Q: This site on the phosphocarrier protein HPr from Actinomycetes mixes exposed hydrophobic side chains with acidic and basic ones, mostly on helices. How does an antibody Fv cover the greasy parts while accommodating the charges? Here are the sequences, numbered sequentially along each chain.

Target: MAQRRVTVESEVGLHARPAALFVEAAAKGGGEVTVAKGEGTPVSAKSILAVMGLDVRKGDEIVISADGEDAEELLGRLVEIANAG

Starting Fv: VH: EVQLVQSGAEVKKPGESLKISCKGSGYNLAESFFGWVRQMPGKGLEWMGMIFLFDSTIYYSEKFKVQVTISADKSISTAYLQWSSLKASDTAMYYCARDDVVTPFPYQYWGQGTLVTVSS VL: DIVMTQTPLSLSVTPGQPASISCRSSQSLYFSFGDNFLHWYLQKPGQSPQLLIYEASNRASGVPDRFSGSGSGTDFTLKISRVEAEDVGVYYCMQNRKVPYTFGQGTKVEIK

Computed backbone of the complex, before any changes:
Amino acid sequence: MAQRRVTVESEVGLHARPAALFVEAAAKGGGEVTVAKGEGTPVSAKSILAVMGLDVRKGDEIVISADGEDAEELLGRLVEIANAG
Amino acid sequence: EVQLVQSGAEVKKPGESLKISCKGSGYNLAESFFGWVRQMPGKGLEWMGMIFLFDSTIYYSEKFKVQVTISADKSISTAYLQWSSLKASDTAMYYCARDDVVTPFPYQYWGQGTLVTVSS
Amino acid sequence: DIVMTQTPLSLSVTPGQPASISCRSSQSLYFSFGDNFLHWYLQKPGQSPQLLIYEASNRASGVPDRFSGSGSGTDFTLKISRVEAEDVGVYYCMQNRKVPYTFGQGTKVEIK
Repeated sequence: MAQRRVTVESEVGLHARPAALFVEAAAKGGGEVTVAKGEGTPVSAKSILAVMGLDVRKGDEIVISADGEDAEELLGRLVEIANAG
Repeated sequence: EVQLVQSGAEVKKPGESLKISCKGSGYNLAESFFGWVRQMPGKGLEWMGMIFLFDSTIYYSEKFKVQVTISADKSISTAYLQWSSLKASDTAMYYCARDDVVTPFPYQYWGQGTLVTVSS
Repeated sequence: DIVMTQTPLSLSVTPGQPASISCRSSQSLYFSFGDNFLHWYLQKPGQSPQLLIYEASNRASGVPDRFSGSGSGTDFTLKISRVEAEDVGVYYCMQNRKVPYTFGQGTKVEIK
């Protein structure tokens, strides 16, 4: 299991198009992929409703965790999405 | 089965208002983006903007931002495109198109188009 | 805005012969995992556009294998190995890497 902590730089946070890209990328992962807001409870990153429910805004920190053999590459992509708009 | 059904053709005069619609059917419509695309007579496709039905976040092309209003009513899975004051230059075919959050198929589904004619 | 430039703008093809359409973007459409946010659509006469190729090289469901896409970054190509009468129409590339989404000018394909 691998993890990344990232500050969200997207203007709309992890909502709308950034959230959609995030969930789509996470859904391609072979193992479990989770995201938490700060120290909060992790939710599945493969669920748009769960990700939107975190209410992640620009400037919030999130912790992304991934299992599987492609976990590090997947985390890199998810960080890029969180940092882009 | 996913379908997008647009409201019927409109014949209008300059200065009149207009609101056209695109009703979606099928699964998970709240988790979809509905886009609007203009095609002027004999011209190519122009992306106007889109709305995410779940949270009503709207993205506009700068060209269209002050010309039209995009909105939605997610309770009936319907997106809208609206003019407060039509111009003859708004004469065009208007398509809605949809993409789903979890699929790689941007604008896989298109409405049949709404022809808007604005003339004196 | 990302400018999408198609060449040629018009193409007249003998039935059974190949066709090739180029699309160039003003910014890279590449993203992590080798994804390219470049898609191809066909608008047949009198019809709504239909998706042909997504993410540069993947055929949409029901699209014949005579259609293929290639390219990465800023240069992309749509090829039709043997043009048929039903392939006439206007072909567009579209990017969704950044908002606003943008289309190329279109390439009209005709049978001669």

A: It has to match shape and charge locally. Every structure and binding outcome here is computed rather than measured. Each design is compared with the baseline, the best one so far.

Q: Does heavy F54->M make this binder stickier?

A: No, it is predicted to be less sticky. The phenylalanine lies against target L49 and M52, and with methionine the complex cannot be modelled reliably. A flexible chain may cover that hydrophobic patch less well.

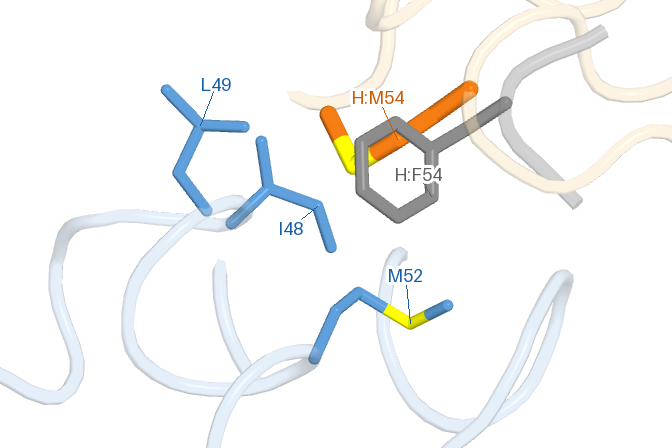
Heavy F54->M beside target I48, L49 and M52, with the old side chain gray, the new one orange and the target residues blue. Throughout, dashed lines are the polar contacts of just the one model drawn; the text follows the consensus of the predictions, so the two can differ.

Q: Does combining heavy F54->M, heavy T57->F and light S32->I reduce affinity?

A: Yes, it reduces predicted affinity. Heavy T57 touches target A16, and light S32 hydrogen-bonds to target E80, which an isoleucine side chain cannot do. The new arrangement is uncertain, and the methionine is already unfavorable alone.

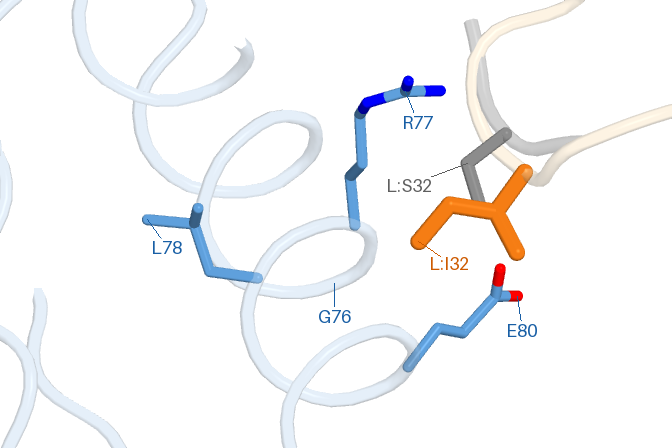
Light S32->I, overlaid on the baseline pose near target R77 and E80.

Q: Is heavy V101->S with light F31->Y and F37->R beneficial, detrimental or neutral?

A: Detrimental, by prediction. Heavy V101 meets target A20, V23 and I48; light F31 meets target R77, E80 and I81; light F37 meets target L21. Making all three more polar may weaken that packing, though no dependable structure emerges to show it.

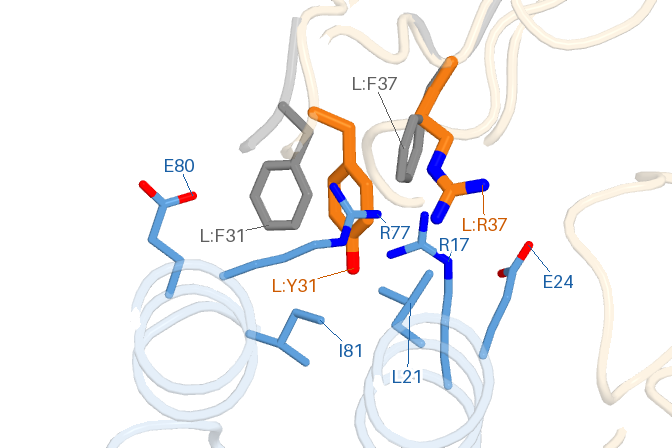
Light F31->Y and F37->R, overlaid on the baseline pose near target L21, E24, R77 and E80.

Q: If we make light F33->Q and Y101->L, do we lose affinity?

A: Yes, computed affinity falls. Light F33 rests on target E73, L74 and R77, while light Y101 packs against and hydrogen-bonds to target R17. The variant's placement is unclear, but losing two rings and a hydroxyl is a plausible cause.

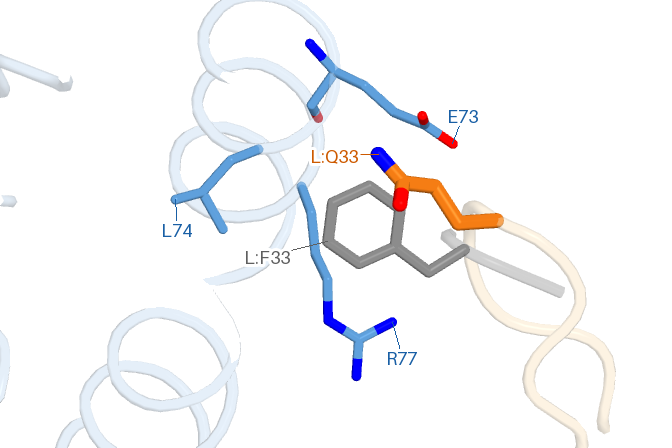
Light F33->Q, overlaid on the baseline pose near target E73, L74 and R77.

Q: Would light V99->W and Y101->S compromise the binder's hold?

A: Yes, the predicted hold weakens. Light V99 only grazes target R17, and serine is probably too short to replace the tyrosine against that arginine. Without a trustworthy pose, the tryptophan's part is unknown.

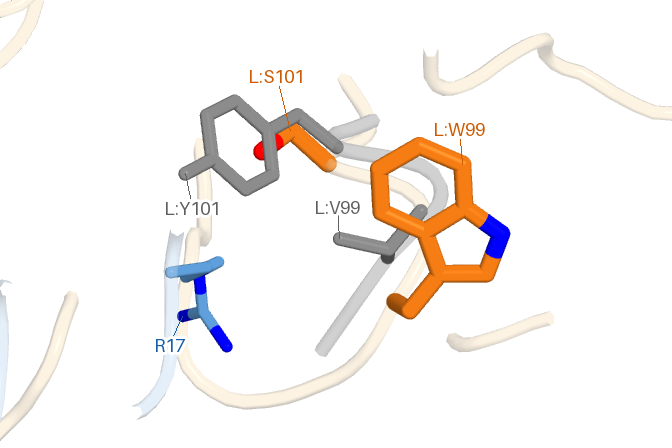
Light V99->W and Y101->S, overlaid on the baseline pose near target R17.

Q: Tell me if heavy F54->L with light R97->G and V99->M compromises binding.

A: Yes, modelled binding is compromised. The ring against target L49 and M52 goes, along with two light side chains that skim target R17. No clear pose results, so the cause stays unresolved.

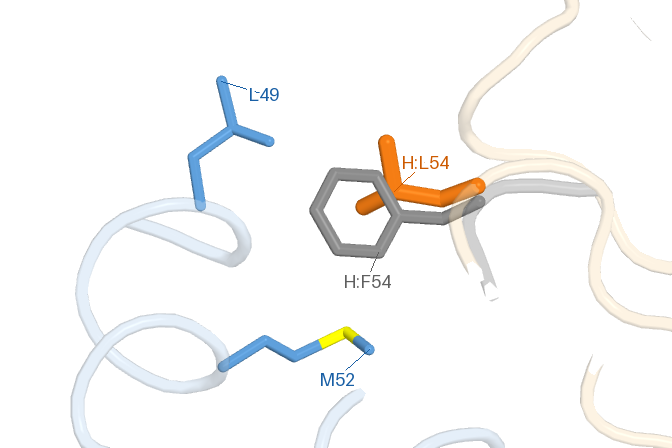
Heavy F54->L beside target L49 and M52.

Q: Do light G34->L and N36->D make the binder stickier?

A: Yes, far stickier in the prediction. Glycine has no lasting target contact, whereas leucine reaches target E24 and A25. Nearby, light S32 gains a hydrogen bond to target E73 and light F33 reaches target A25, although the heavy chain loses some contacts with target I48, L49 and M52.

Leucine plausibly fills empty space against the helix. Light 36 stays off the target but could shape the loop, so neither substitution gets sole credit. Both enter the baseline.

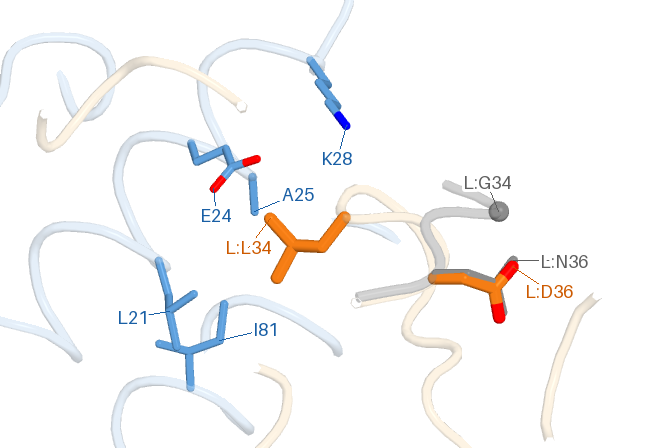
Light G34->L and N36->D near target E24, A25 and K28, with the earlier binder overlaid on the new pose.

Q: Does light F37->K reduce affinity?

A: No, it raises predicted affinity. Packing against target L21 gives way to a salt bridge with target E24. That glutamate lies near light E55 in the starting model, so lysine may also ease repulsion between the acids. Light F33 adds contact with target G29, and light Y101 with target R17. The lysine is carried forward.

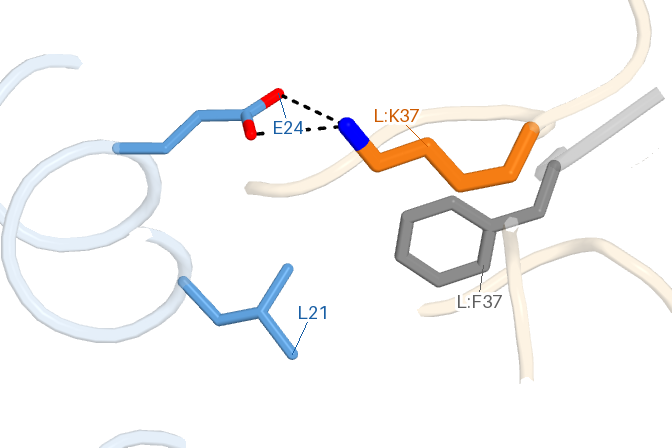
Light F37->K beside target L21 and E24.

Q: Which label fits light F31->Y alone: beneficial, detrimental or neutral?

A: Detrimental, as computed. Phenylalanine touches target R77, E80 and I81, but tyrosine keeps only R77. Light S32 also loses its bond to target E73, and light F33 its packing on target K28 and R77. Accommodating one extra hydroxyl seems to disturb the neighboring loop residues.

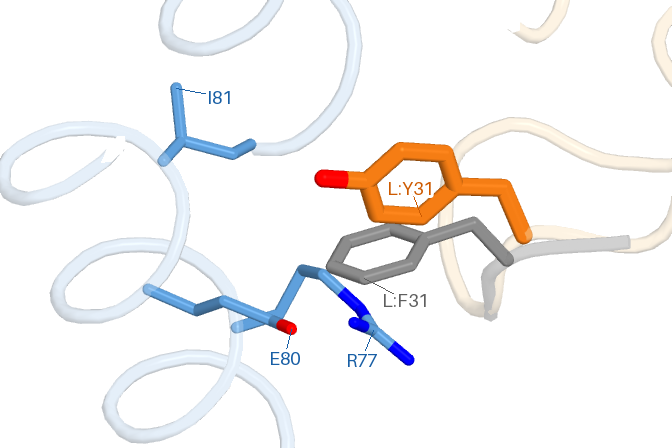
Light F31->Y beside target R77, E80 and I81.

Q: If we make heavy I58->T with light N96->E and K98->L, do we lose affinity?

A: Yes, predicted affinity falls. Their own contacts don't explain it: heavy 58 stays off the target, light 96 keeps its backbone hydrogen bond to target R17, and light 98 still brushes that residue. The cost may be indirect, as light R97 approaches the similarly charged target R77, and light F31 and S32 lose contacts.

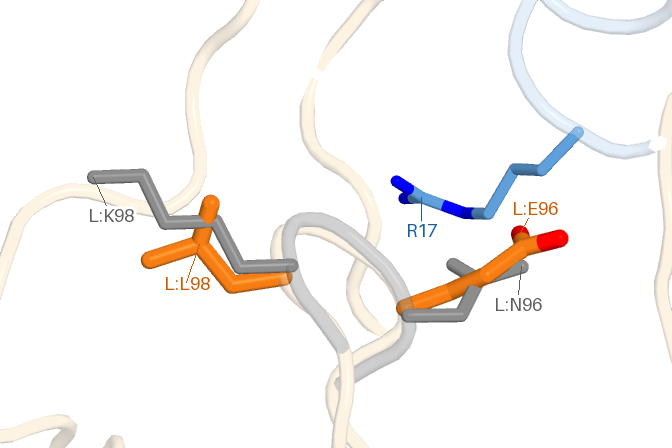
Light N96->E and K98->L beside target R17.

Q: Would heavy F54->L and P104->E with light K98->L compromise the hold?

A: Yes, a weaker hold is expected. Heavy 54 still touches target M52, and light 98 remains marginal. Heavy 104, previously without a stable contact, now puts an acid against target E24, while light R97 again nears target R77. These repulsions may outweigh the packing gained by heavy F33 and D55.

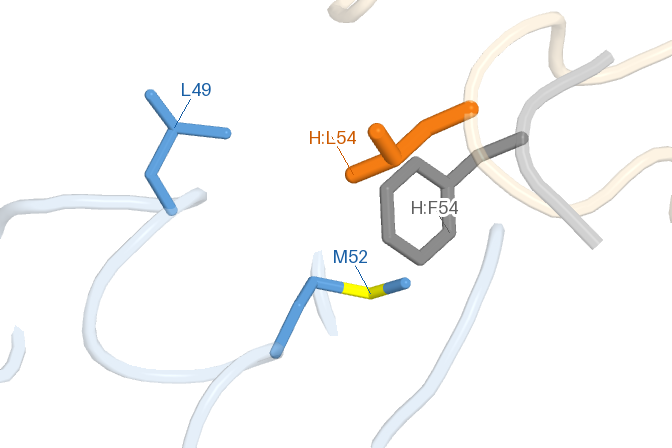
Heavy F54->L beside target L49 and M52.

Q: Tell me if heavy F54->L, T57->S and F105->R compromise binding.

A: They don't; they strengthen predicted binding, and all three join the baseline. Leucine touches target I48, L49 and M52, where phenylalanine reaches only M52. Serine keeps target A16 but gives up target V12, and heavy D55 gains a hydrogen bond to the A16 backbone. Heavy 105 has no persistent contact either way.

Smaller side chains may let the loop settle closer. Since the same leucine also appears in two losing designs, its value probably depends on its company.

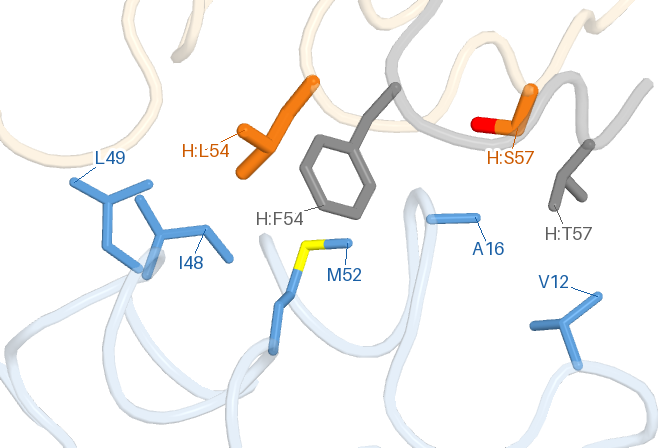
Heavy F54->L and T57->S beside target V12, A16, I48, L49 and M52.

Q: Does heavy R105->W with light K37->F and R97->G make the binder stickier?

A: No, it is predicted to be far less sticky, with no reliable pose. Phenylalanine cannot keep the salt bridge to target E24. Light R97 bonds to target R17 through its backbone, which glycine might make too flexible. Heavy 105 has no baseline contact to explain its part.

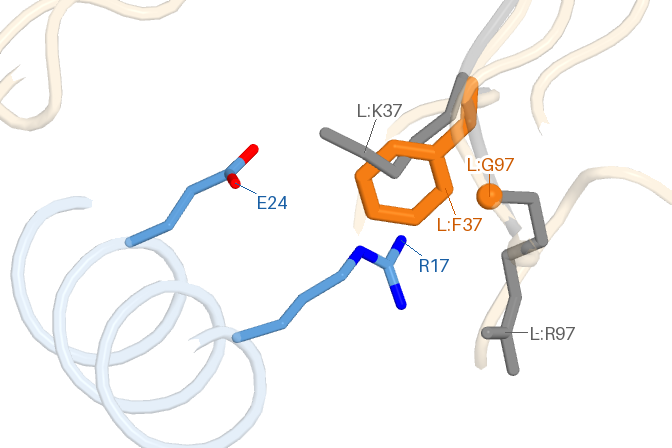
Light K37->F and R97->G, overlaid on the baseline pose near target R17 and E24.

Q: Do light F31->Y, L34->M and K37->R reduce affinity?

A: Yes, they reduce computed affinity. Methionine preserves leucine's contacts with target L21, E24 and A25. Arginine keeps the bridge to target E24 but brings positive charge near target R17, and tyrosine again loses target E80 and I81. Either could contribute.

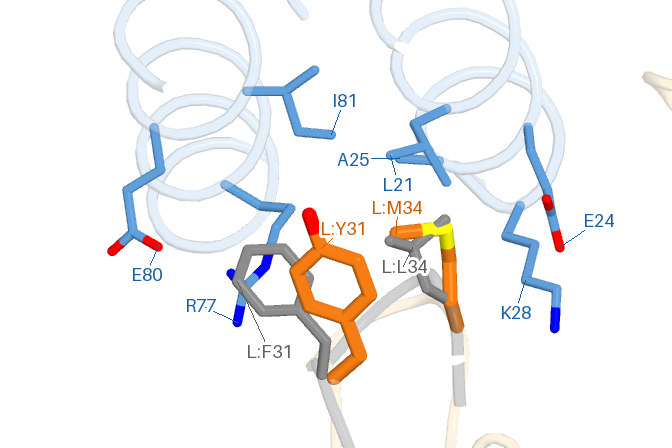
Light L34->M and F31->Y beside target L21, E24, A25, R77, E80 and I81.

Q: Choose a label for heavy V101->R with light L34->I and Y101->Q: beneficial, detrimental or neutral.

A: Strongly detrimental, in the prediction. Arginine puts bulk and charge where valine meets the nonpolar target A20, V23 and I48. Isoleucine changes the branching beside target L21, E24 and A25, and glutamine may miss tyrosine's bond to target R17. These are inferences, since the variant cannot be placed confidently.

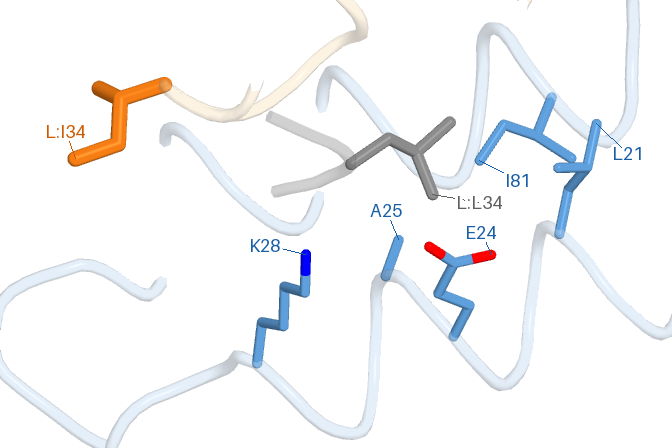
Light L34->I, overlaid on the baseline pose near target L21, E24 and A25.

Q: If we make light F31->Y and S32->R, do we lose affinity?

A: Yes, modelled affinity falls. Yet tyrosine hydrogen-bonds to target E80, and arginine replaces serine's hydrogen bond to target E73 with salt bridges to target D70 and E73. Light F33 loses target K28, but the contacts hardly explain the result. Exposed polar pairs may not repay the cost of shedding water.

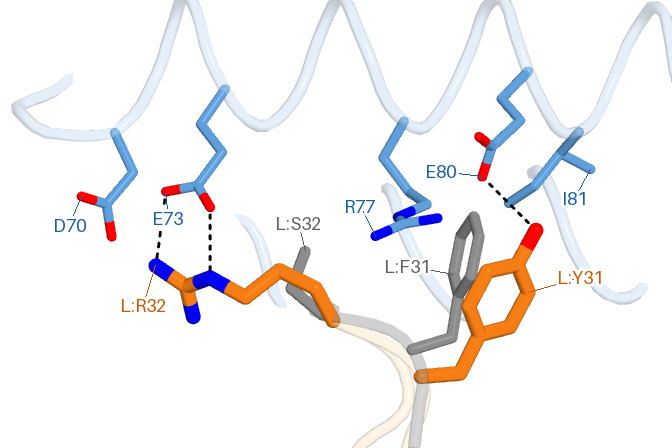
Light F31->Y and S32->R beside target D70, E73, R77 and E80.

Q: Would light S32->N compromise the hold?

A: Yes, the computed hold loosens. Asparagine keeps the hydrogen bond to target E73 and adds one from its backbone to target R77. However, light F31 loses target E80, and light F33 loses target A25 and K28. The larger residue appears to unseat the flanking rings.

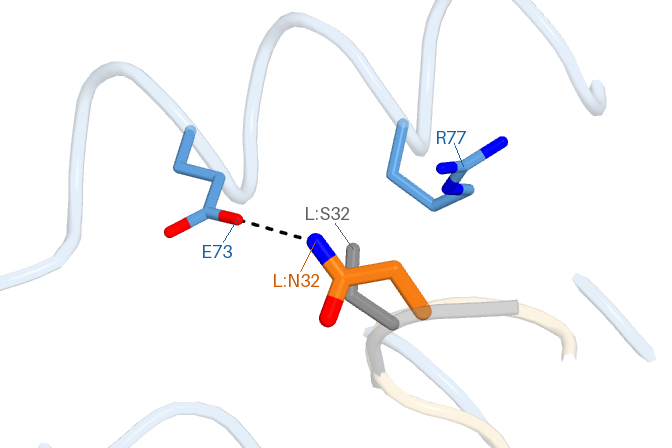
Light S32->N beside target E73 and R77.

Q: Tell me if light F33->Q, E55->W and N96->Q compromise binding.

A: Yes, predicted binding is severely compromised. Light F33 nestles between target A25, K28 and G29 on one side and target D70, E73, L74 and R77 on the other, a space glutamine probably fills poorly. Light E55 sits near target E24 but also bridges to target K28, as tryptophan cannot. Light N96 bonds through its backbone to target R17. With no credible new pose, the blame cannot be divided.

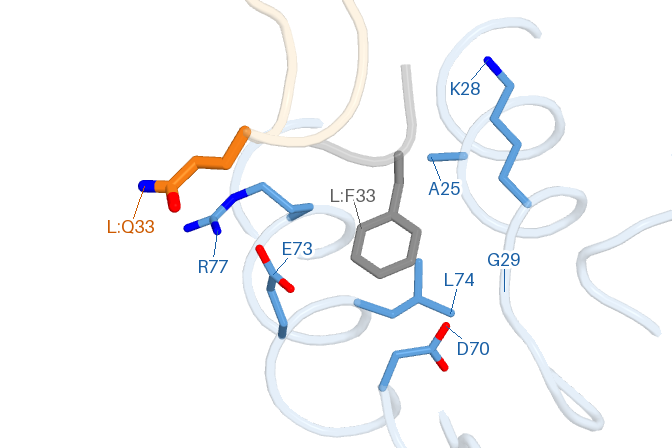
Light F33->Q, overlaid on the baseline pose near target A25, K28, E73, L74 and R77.

Q: Which design is best overall?

A: The one carrying heavy F54->L, T57->S and F105->R with light G34->L, N36->D and F37->K. Its interface is confidently modelled, and its predicted binding is far better than the starting design's.

Its sequence: VH: EVQLVQSGAEVKKPGESLKISCKGSGYNLAESFFGWVRQMPGKGLEWMGMIFLLDSSIYYSEKFKVQVTISADKSISTAYLQWSSLKASDTAMYYCARDDVVTPRPYQYWGQGTLVTVSS VL: DIVMTQTPLSLSVTPGQPASISCRSSQSLYFSFLDDKLHWYLQKPGQSPQLLIYEASNRASGVPDRFSGSGSGTDFTLKISRVEAEDVGVYYCMQNRKVPYTFGQGTKVEIK

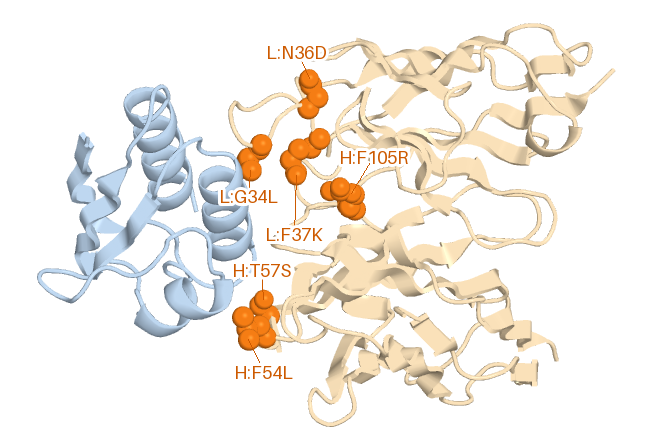
The whole final complex, with the target pale blue, the binder pale orange and side chains that differ from the start as orange spheres.

Q: What does this target want from a binder?

A: The predictions favor nonpolar packing with a few well-placed charges. On the light chain, that means phenylalanines at 31 and 33 around target R77, a small serine between them, and leucine at 34 against target L21, E24 and A25. Light K37 pairs with target E24, and light D35 and E55 with target K28. Hydrophobic heavy F52, L54 and V101 cover the patch around target I48, while heavy F33, heavy Y59, light Y101 and the backbone of light 96 and 97 hold target R17.

Single substitutions argue against tyrosine at light 31, asparagine at light 32 and methionine at heavy 54. Less directly, the combinations disfavor removing the rings at light 33 and 101, making heavy 101 polar, or adding like charges near target R17, E24 or R77. In these models, an extra polar bond is a poor trade when the neighboring rings lose their packing.